# Side-chain changes in a nanobody designed against a tail terminator

Target, tail terminator: MTTKREQILNQIATTLAPTAGINGRIYRSRVSALARAESPAMVVEPVRDDVEQNTSLPTLDWSLTVRVAVIVRSLVPDQAADAIVEDMHSRLMTDLTAGGYAIDVQPDTVNFELVEADQPAGVISCSYIVRYRTAVGDLTTS

Starting nanobody (VHH): DVQLQESGGGLVQAGGSLRLSCAASGSISSLFAMGWWRQAPGKEREFVARILNNGNIKLADSVKGRFTISIDSAENTLALQMNRLKPEDTAVYYCFALDREFYWGQGTQVTVSS

Computed backbone of the complex, before any changes:
């Protein structure tokens, strides 16, 4: 049995896998693969999952923050990642219920970060808020 | 870990057919998604097709109407039926699976001669 959070993350990763410019380099969660990863690449990972109990129903309302990080090796990483971010965003916005697992998917923030390494790299982190619902006692159902 | 092994590649004349198979080390029914990517010489990897564990299928526009993706639960394999092959379909075809992480096979060569 898989939690709805995992189903949402898998669905998002599946939706984004065809994104142009990353040559199939898409990963779940930030792992040691960044140390061995070729760029450009994309990482889909949860950041936090905030919960509120619904007083009208025996359910929990969740707000999951998902980070979609675009990693590029460039002296001007925001420019180098721009087309990838555009395509990624368009794909994600065509599936606003994350395959029916979520109530909605909304953009949140974009953060620009330089990564110090032997070769200059940048991480453009696009955060999305995914609202979803589960039963109080069961993270796999709503 | 999921280990993937492709088979069924080869040389075929334009207009012909090939069927690729991908064997998985674990039960395919427990994976969220499986599918195929391809890479032609000097080109980036290109999405071909994927099937979700709920049966939902997506095909790339370039292969719609010609390729069919399926799961054989009895054989625990993913298949790609490729019909009306064109020289542009020449590539190394990679099987992939998603179960929390993405897993890739080593690839199988498909060559379509004119």
């Amino acid at each position: 049995m898989t939690t709805k959070r995992e189903q949402i993350l898998n669905q998002i990763a599946t939706t984004l896998a065809p994104t142009a410019g990353i040559n199939g380099r898409i990963y779940r969660s930030r792992v040691s693969a960044l140390a061995r990863a070729e760029s450009p690449a994309m990482v889909v990972e949860p950041v936090r999952d905030d919960v509120e109990q619904n007083t009208s129903l025996p359910t929990l309302d969740w707000s999951l923050t998902v980070r979609v990080a675009v990693i590029v090796r460039s002296l001007v990483p925001d420019q180098a990642a721009d087309a990838i971010v555009e395509d990624m965003h368009s794909r994600l916005m065509t599936d606003l219920t994350a395959g029916g697992y979520a109530i909605d998917v909304q953009p949140d923030t974009v953060n620009f970060e330089l990564v110090e390494a032997d070769q200059p790299a940048g991480v453009i982190s696009c955060s999305y808020i995914v609202r979803y619902r589960t039963a109080v006692g069961d993270l796999t159902t709503s | 870990d999921v280990q993937l092994q492709e088979s069924g590649g080869g040389l075929v004349q334009a207009g012909g057919s090939l069927r690729l198979s991908c064997a998985a080390s674990g039960s395919i029914s427990s994976l969220f998604a499986m599918g195929w990517w391809r890479q032609a010489p000097g080109k980036e990897r290109e999405f071909v097709a994927r099937i979700l564990n709920n049966g939902n299928i997506k095909l790339a526009d370039s292969v719609k109407g010609r390729f069919t993706i399926s799961i054989d639960s009895a054989e625990n394999t993913l298949a790609l039926q490729m019909n009306r092959l064109k020289p542009e379909d020449t590539a190394v075809y990679y099987c992939f699976a998603l179960d929390r992480e993405f897993y890739w096979g080593q690839g199988t060569q498909v060559t379509v001669s004119s």

The site comprised a helical stretch of the target from Glu6 to Ala17, the following loop through Arg28, and Arg91, Gly99 and Tyr101. The nanobody faced it with its three complementarity-determining regions (CDRs) and part of its framework. Residues are numbered sequentially along each chain, not by an antibody scheme. All structures and outcomes were computed, and none has experimental backing.

## Round 1: F32S, L98H, F102M

Applied to the starting design, F32S, L98H and F102M yielded a far looser predicted binder. Originally, Phe32 in CDR1 lay against target Asn10, Gln11 and Tyr101. In CDR3, Leu98 met target Asn10, and Phe102 covered target Ala13, Ala17 and Ile26. The variant could not be placed reliably, perhaps because both phenyl rings were gone, and was discarded.

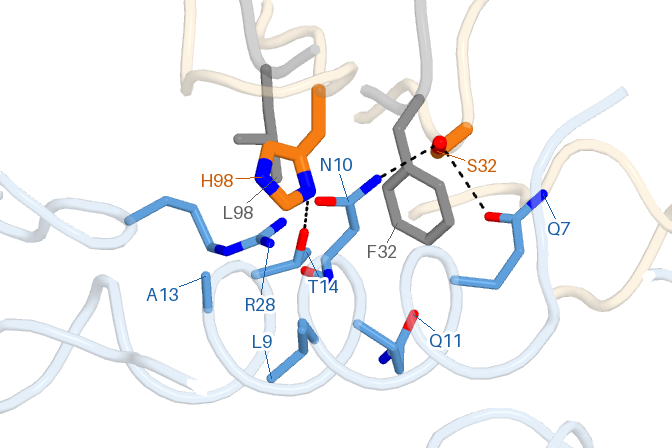
L98H and F32S near target Asn10, Gln11 and Thr14, with old side chains gray, new ones orange and target residues blue. Here and below, any dashes link polar atoms that lie close in one sampled model; only those that persist from model to model count as bonds in the text.

## Round 2: F32Y, A33M, R100T

With F32Y, A33M and R100T, predicted affinity was much lower than at the start. The changes added a hydroxyl to the binder's Phe32, enlarged an alanine that grazed target Thr14, and removed an arginine salt-bridged to target Glu6. Crowding or the lost charge pair may have mattered, but no dependable complex emerged. The starting design was kept.

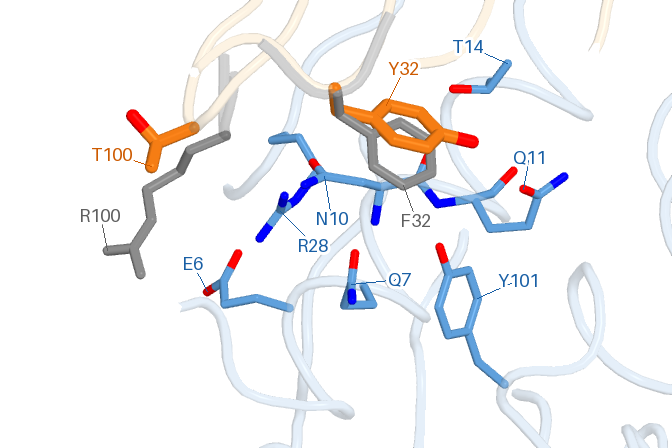
F32Y and R100T laid onto the earlier pose, near target Glu6, Asn10 and Tyr101.

## Round 3: F32S, F102Q

F32S and F102Q led to a large predicted loss of affinity and were dropped. Both replaced rings with polar groups, and the binding mode became uncertain. Glutamine would probably suit the nonpolar patch of target Ala13, Ala17 and Ile26 poorly, although its effect was not isolated.

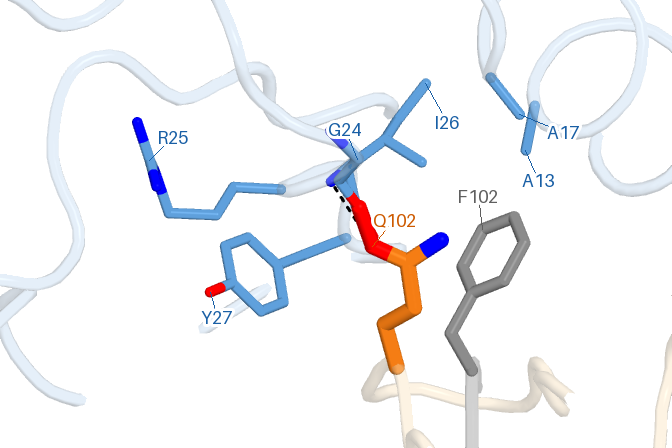
F102Q near target Ala13, Ala17 and Ile26.

## Round 4: R50Y, N53K, R100K

The R50Y, N53K, R100K variant was predicted to bind better and became the best design so far. In CDR2, Tyr50 rested on target Thr14 as arginine had, while position 53 still made no lasting contact. Binder Lys100 only brushed target Glu6, Asn10 and Arg28, giving up the salt bridge but also the close approach to Arg28. Reduced repulsion, or a ring against threonine's methyl group, could explain the gain.

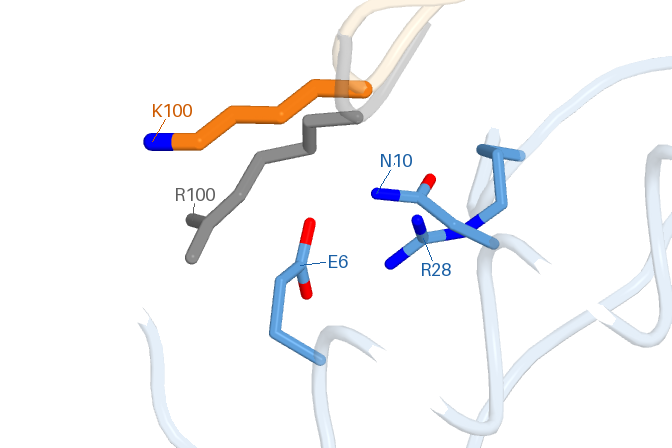
R100K near target Glu6, Asn10 and Arg28.

## Round 5: L52Y, F102V

As for L52Y and F102V, modelled binding ended up far worse than in the round 4 design, which was retained. Binder Leu52 had leaned on target Thr14, where tyrosine may have been too bulky. Valine may have been too short to span the patch beneath binder Phe102. The variant's placement was too uncertain to tell.

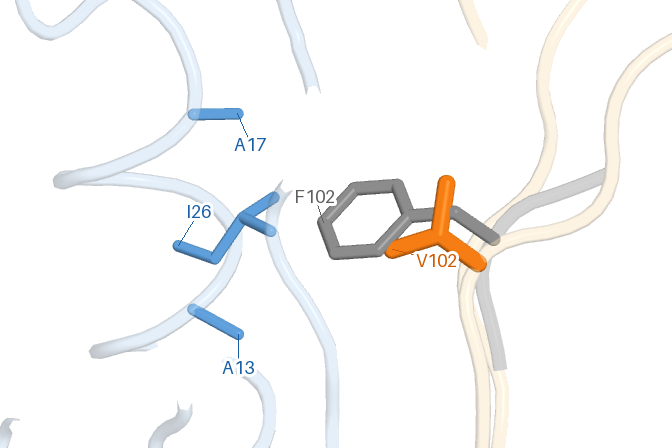
F102V near target Ala13, Ala17 and Ile26.

## Round 6: K100L, F102I

K100L and F102I produced a much looser predicted binder with no well-defined complex, and were not kept. Binder Lys100 had made only glancing contacts, so the loss of Phe102 seems the likelier cause. Isoleucine is hydrophobic but lacks a ring's broad, flat face.

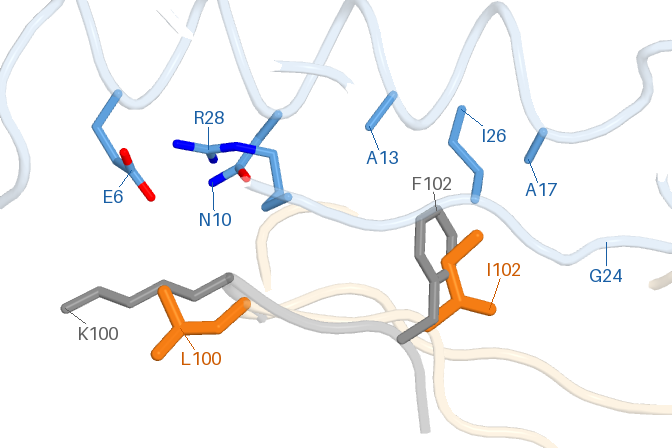
F102I and K100L near target Ala13, Ile26 and Arg28.

## Round 7: L98S, K100N

For L98S and K100N, computed affinity was far below that of the best design so far, which stood. Both shortened binder side chains near target Asn10, and no reliable arrangement resulted. Serine may have left a gap where leucine had met the helix.

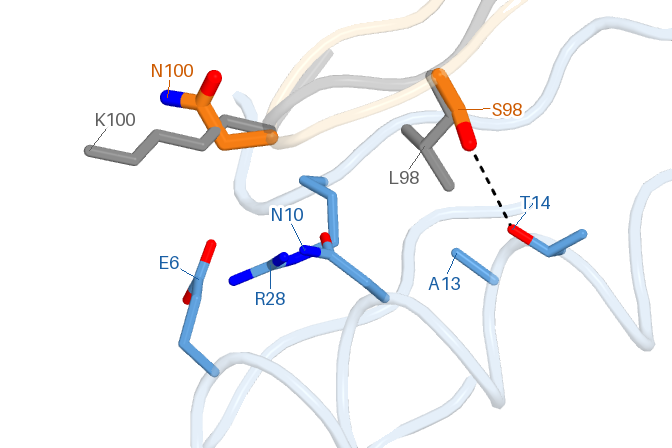
L98S and K100N near target Asn10 and Arg28.

## Round 8: K100D, E101D

K100D and E101D brought a predicted gain in affinity and were carried forward. Binder Glu101 had lacked a steady partner, whereas Asp101 lay against target Arg28 and hydrogen-bonded to its backbone. Binder Asp100 only skimmed that arginine. The new bond and the more negative charge beside a basic residue may both have helped.

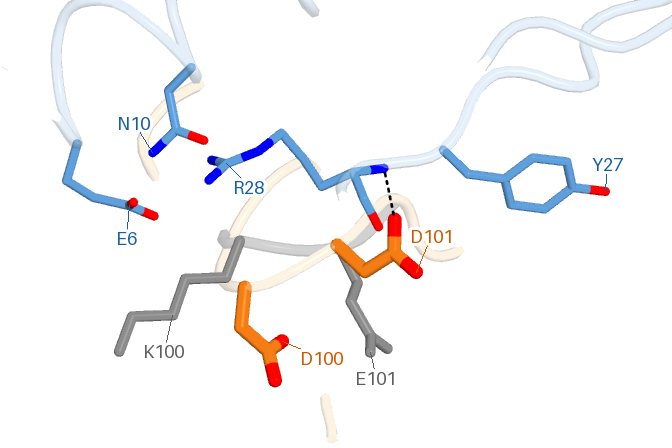
E101D and K100D near target Tyr27 and Arg28.

## Round 9: F32P, L98I

The F32P, L98I variant was expected to bind far worse than the round 8 design and was set aside. Binder Phe32 had contacted target Gln7, Asn10, Gln11 and Tyr101, but the variant found no clear position. Proline offers less surface and could have distorted CDR1, while isoleucine's branching may have fitted target Asn10 less well.

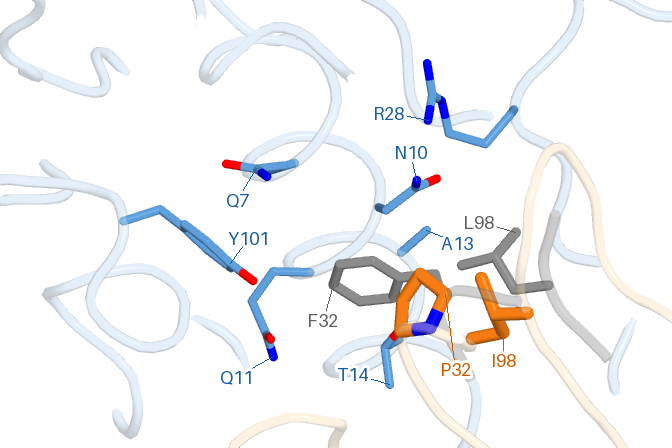
F32P and L98I near target Gln7, Asn10, Gln11 and Tyr101.

## Round 10: Y50W, L52Y, L98D

With Y50W, L52Y and L98D, predicted binding ended up much weaker, and none was retained. Both CDR2 side chains on target Thr14 grew, and a carboxylate replaced the leucine against target Asn10. Crowding and the cost of burying a charge are plausible causes, though no trustworthy complex was obtained.

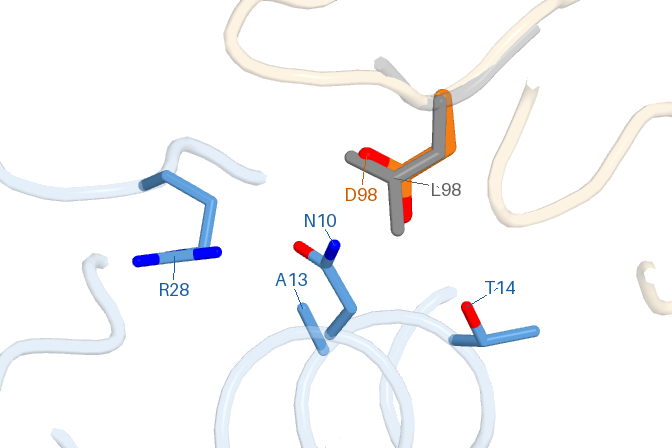
L98D laid onto the earlier pose, near target Asn10, Ala13 and Thr14.

## Round 11: Y50R, K58R

Y50R and K58R yielded a far looser predicted binder, leaving the round 8 design in place. Arginine replaced the ring on target Thr14 and a lysine that lightly touched target Arg91, and the binding mode became unclear. The starting design had accommodated Arg50, so the contacts do not fully explain this result.

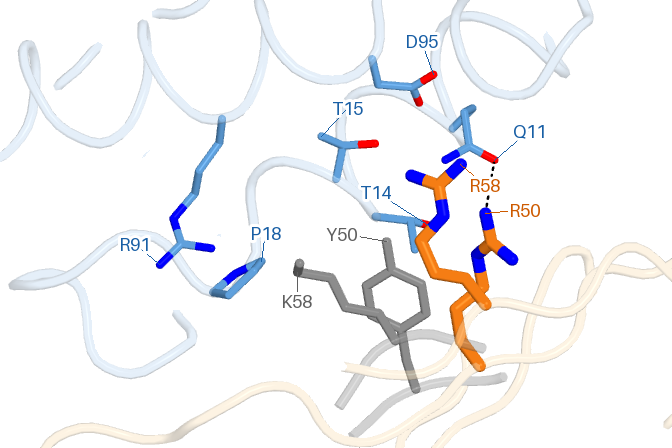
Y50R and K58R near target Thr14 and Arg91.

## Round 12: L98H, D100R

For L98H and D100R, predicted affinity was higher, making this the best design so far. Binder Leu98 had simply rested against target Asn10. His98 kept that contact, hydrogen-bonded to the asparagine's side chain and backbone, and reached target Arg28. Binder Asp99 and the backbone of Arg100 also bonded to target Asn10.

This network apparently outweighed two costs: binder Asp101 lost its bond to target Arg28, and Arg100 returned a positive charge to that residue's vicinity. Histidine had also appeared in round 1, where losing both phenylalanines may have masked any benefit.

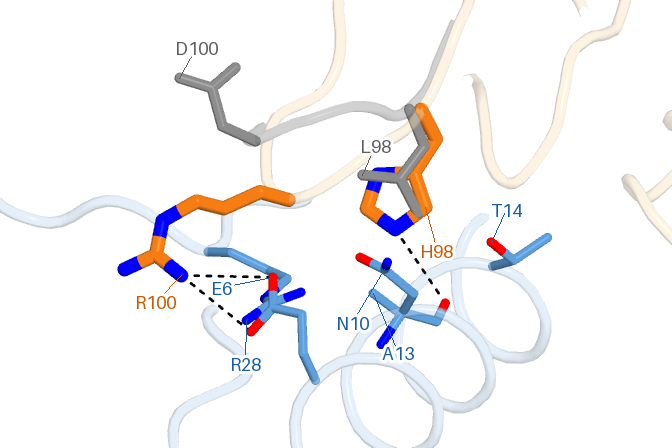
L98H and D100R near target Asn10 and Arg28.

## Round 13: L52F, D101Q

L52F and D101Q caused a large predicted loss of affinity and were rejected. Binder Phe52 touched target Gln11 as well as Thr14, while position 101 remained without a steady partner. However, binder His98 traded its hydrogen bonds to target Asn10 for bonding to Thr14, and framework Arg45 lost its packing against target Asn23. The larger ring may have shifted the nanobody, gaining local contact at the expense of interactions elsewhere.

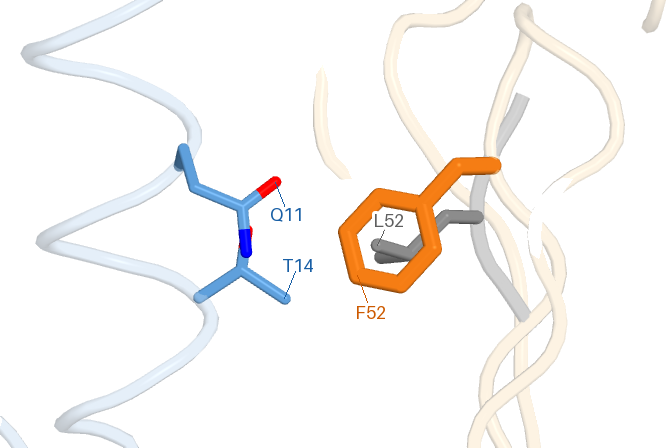
L52F near target Gln11 and Thr14.

## Round 14: A33P, N54R

The A33P, N54R variant was modelled as binding far worse, with no settled orientation, and was dropped. Binder Ala33 and Asn54 had only grazed target Thr14 and Gly99, respectively, so lost contacts explain little. Proline may have strained the backbone beside binder Phe32.

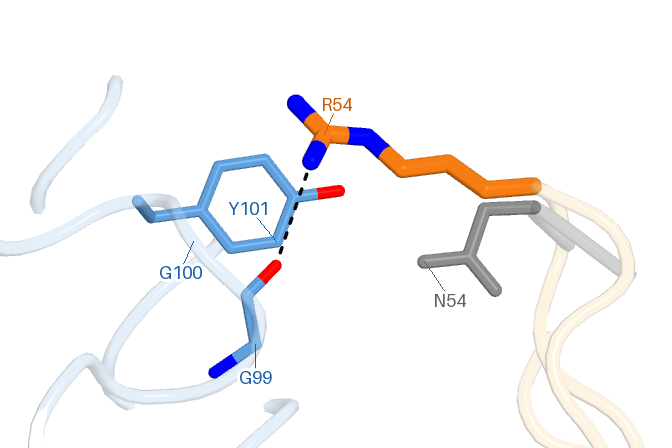
N54R near target Gly99, Gly100 and Tyr101.

## Round 15: R100N, F102W

As for R100N and F102W, predicted binding ended up far weaker, and the round 12 design stood. The variant could not be positioned with confidence. Binder Arg100 had bonded to target Asn10 through its backbone, which asparagine could also do, so suspicion falls on tryptophan overfilling the patch at target Ala13, Ala17 and Ile26.

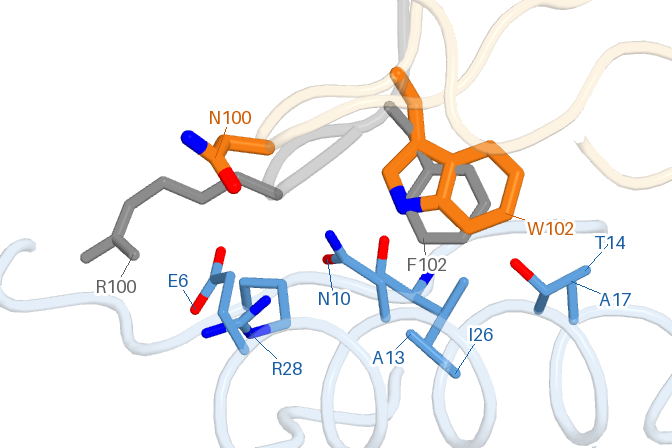
F102W and R100N near target Asn10, Ala13, Ala17 and Ile26.

## Round 16: F32Y, K58Y, H98S

F32Y, K58Y and H98S gave a much looser predicted binder of uncertain placement and were not adopted. Replacing binder Lys58 removed a like charge near target Arg91. Any relief was presumably outweighed by losing histidine's bonds to target Asn10, or by adding a hydroxyl to the ring lying against target Gln11 and Tyr101.

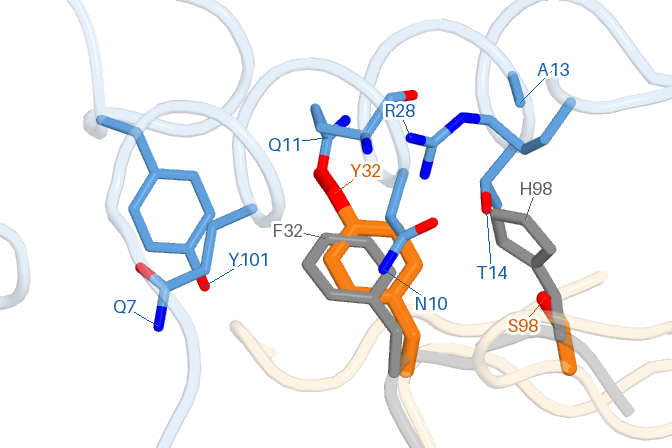
F32Y and H98S near target Asn10, Gln11 and Tyr101.

## The resulting design

The best design overall came from round 12: DVQLQESGGGLVQAGGSLRLSCAASGSISSLFAMGWWRQAPGKEREFVAYILKNGNIKLADSVKGRFTISIDSAENTLALQMNRLKPEDTAVYYCFAHDRDFYWGQGTQVTVSS

It carried R50Y, N53K, L98H and E101D, with position 100 restored to arginine. It was predicted to bind far better than the start, although confidence in its interface was moderate.

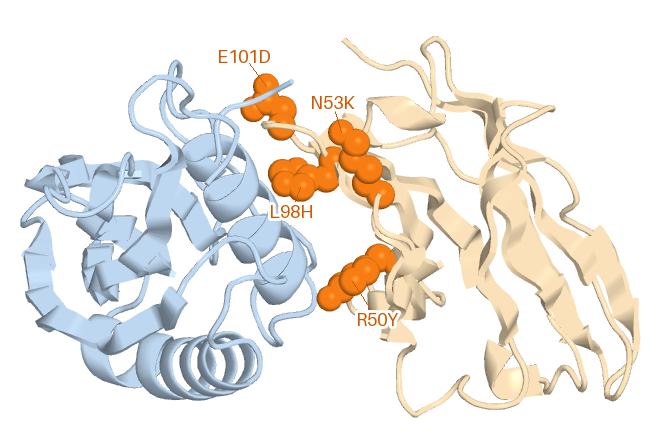
The final complex, with the target pale blue, the binder pale orange and side chains that differ from the start as orange spheres.

## What the target wants from a binder

The predictions favored phenylalanine at binder position 32, against target Asn10, Gln11, Thr14 and Tyr101, and at 102, against target Ala13, Ala17 and Ile26. They also favored hydrogen bonds to target Asn10 from binder His98, Asp99 and the backbone at 100, with Tyr50 and Leu52 over target Thr14. Framework Trp37, Arg45 and Phe47, never varied, contacted the target between Ala17 and Gly24.

Binder position 100 accepted either charge, whereas variants with neutral residues there fared badly. The predictions also disfavored variants that replaced either phenylalanine, even with another aromatic, enlarged Leu52, put proline in CDR1, or placed serine, isoleucine or aspartate at 98. Because every round combined changes, each of these preferences remains an inference.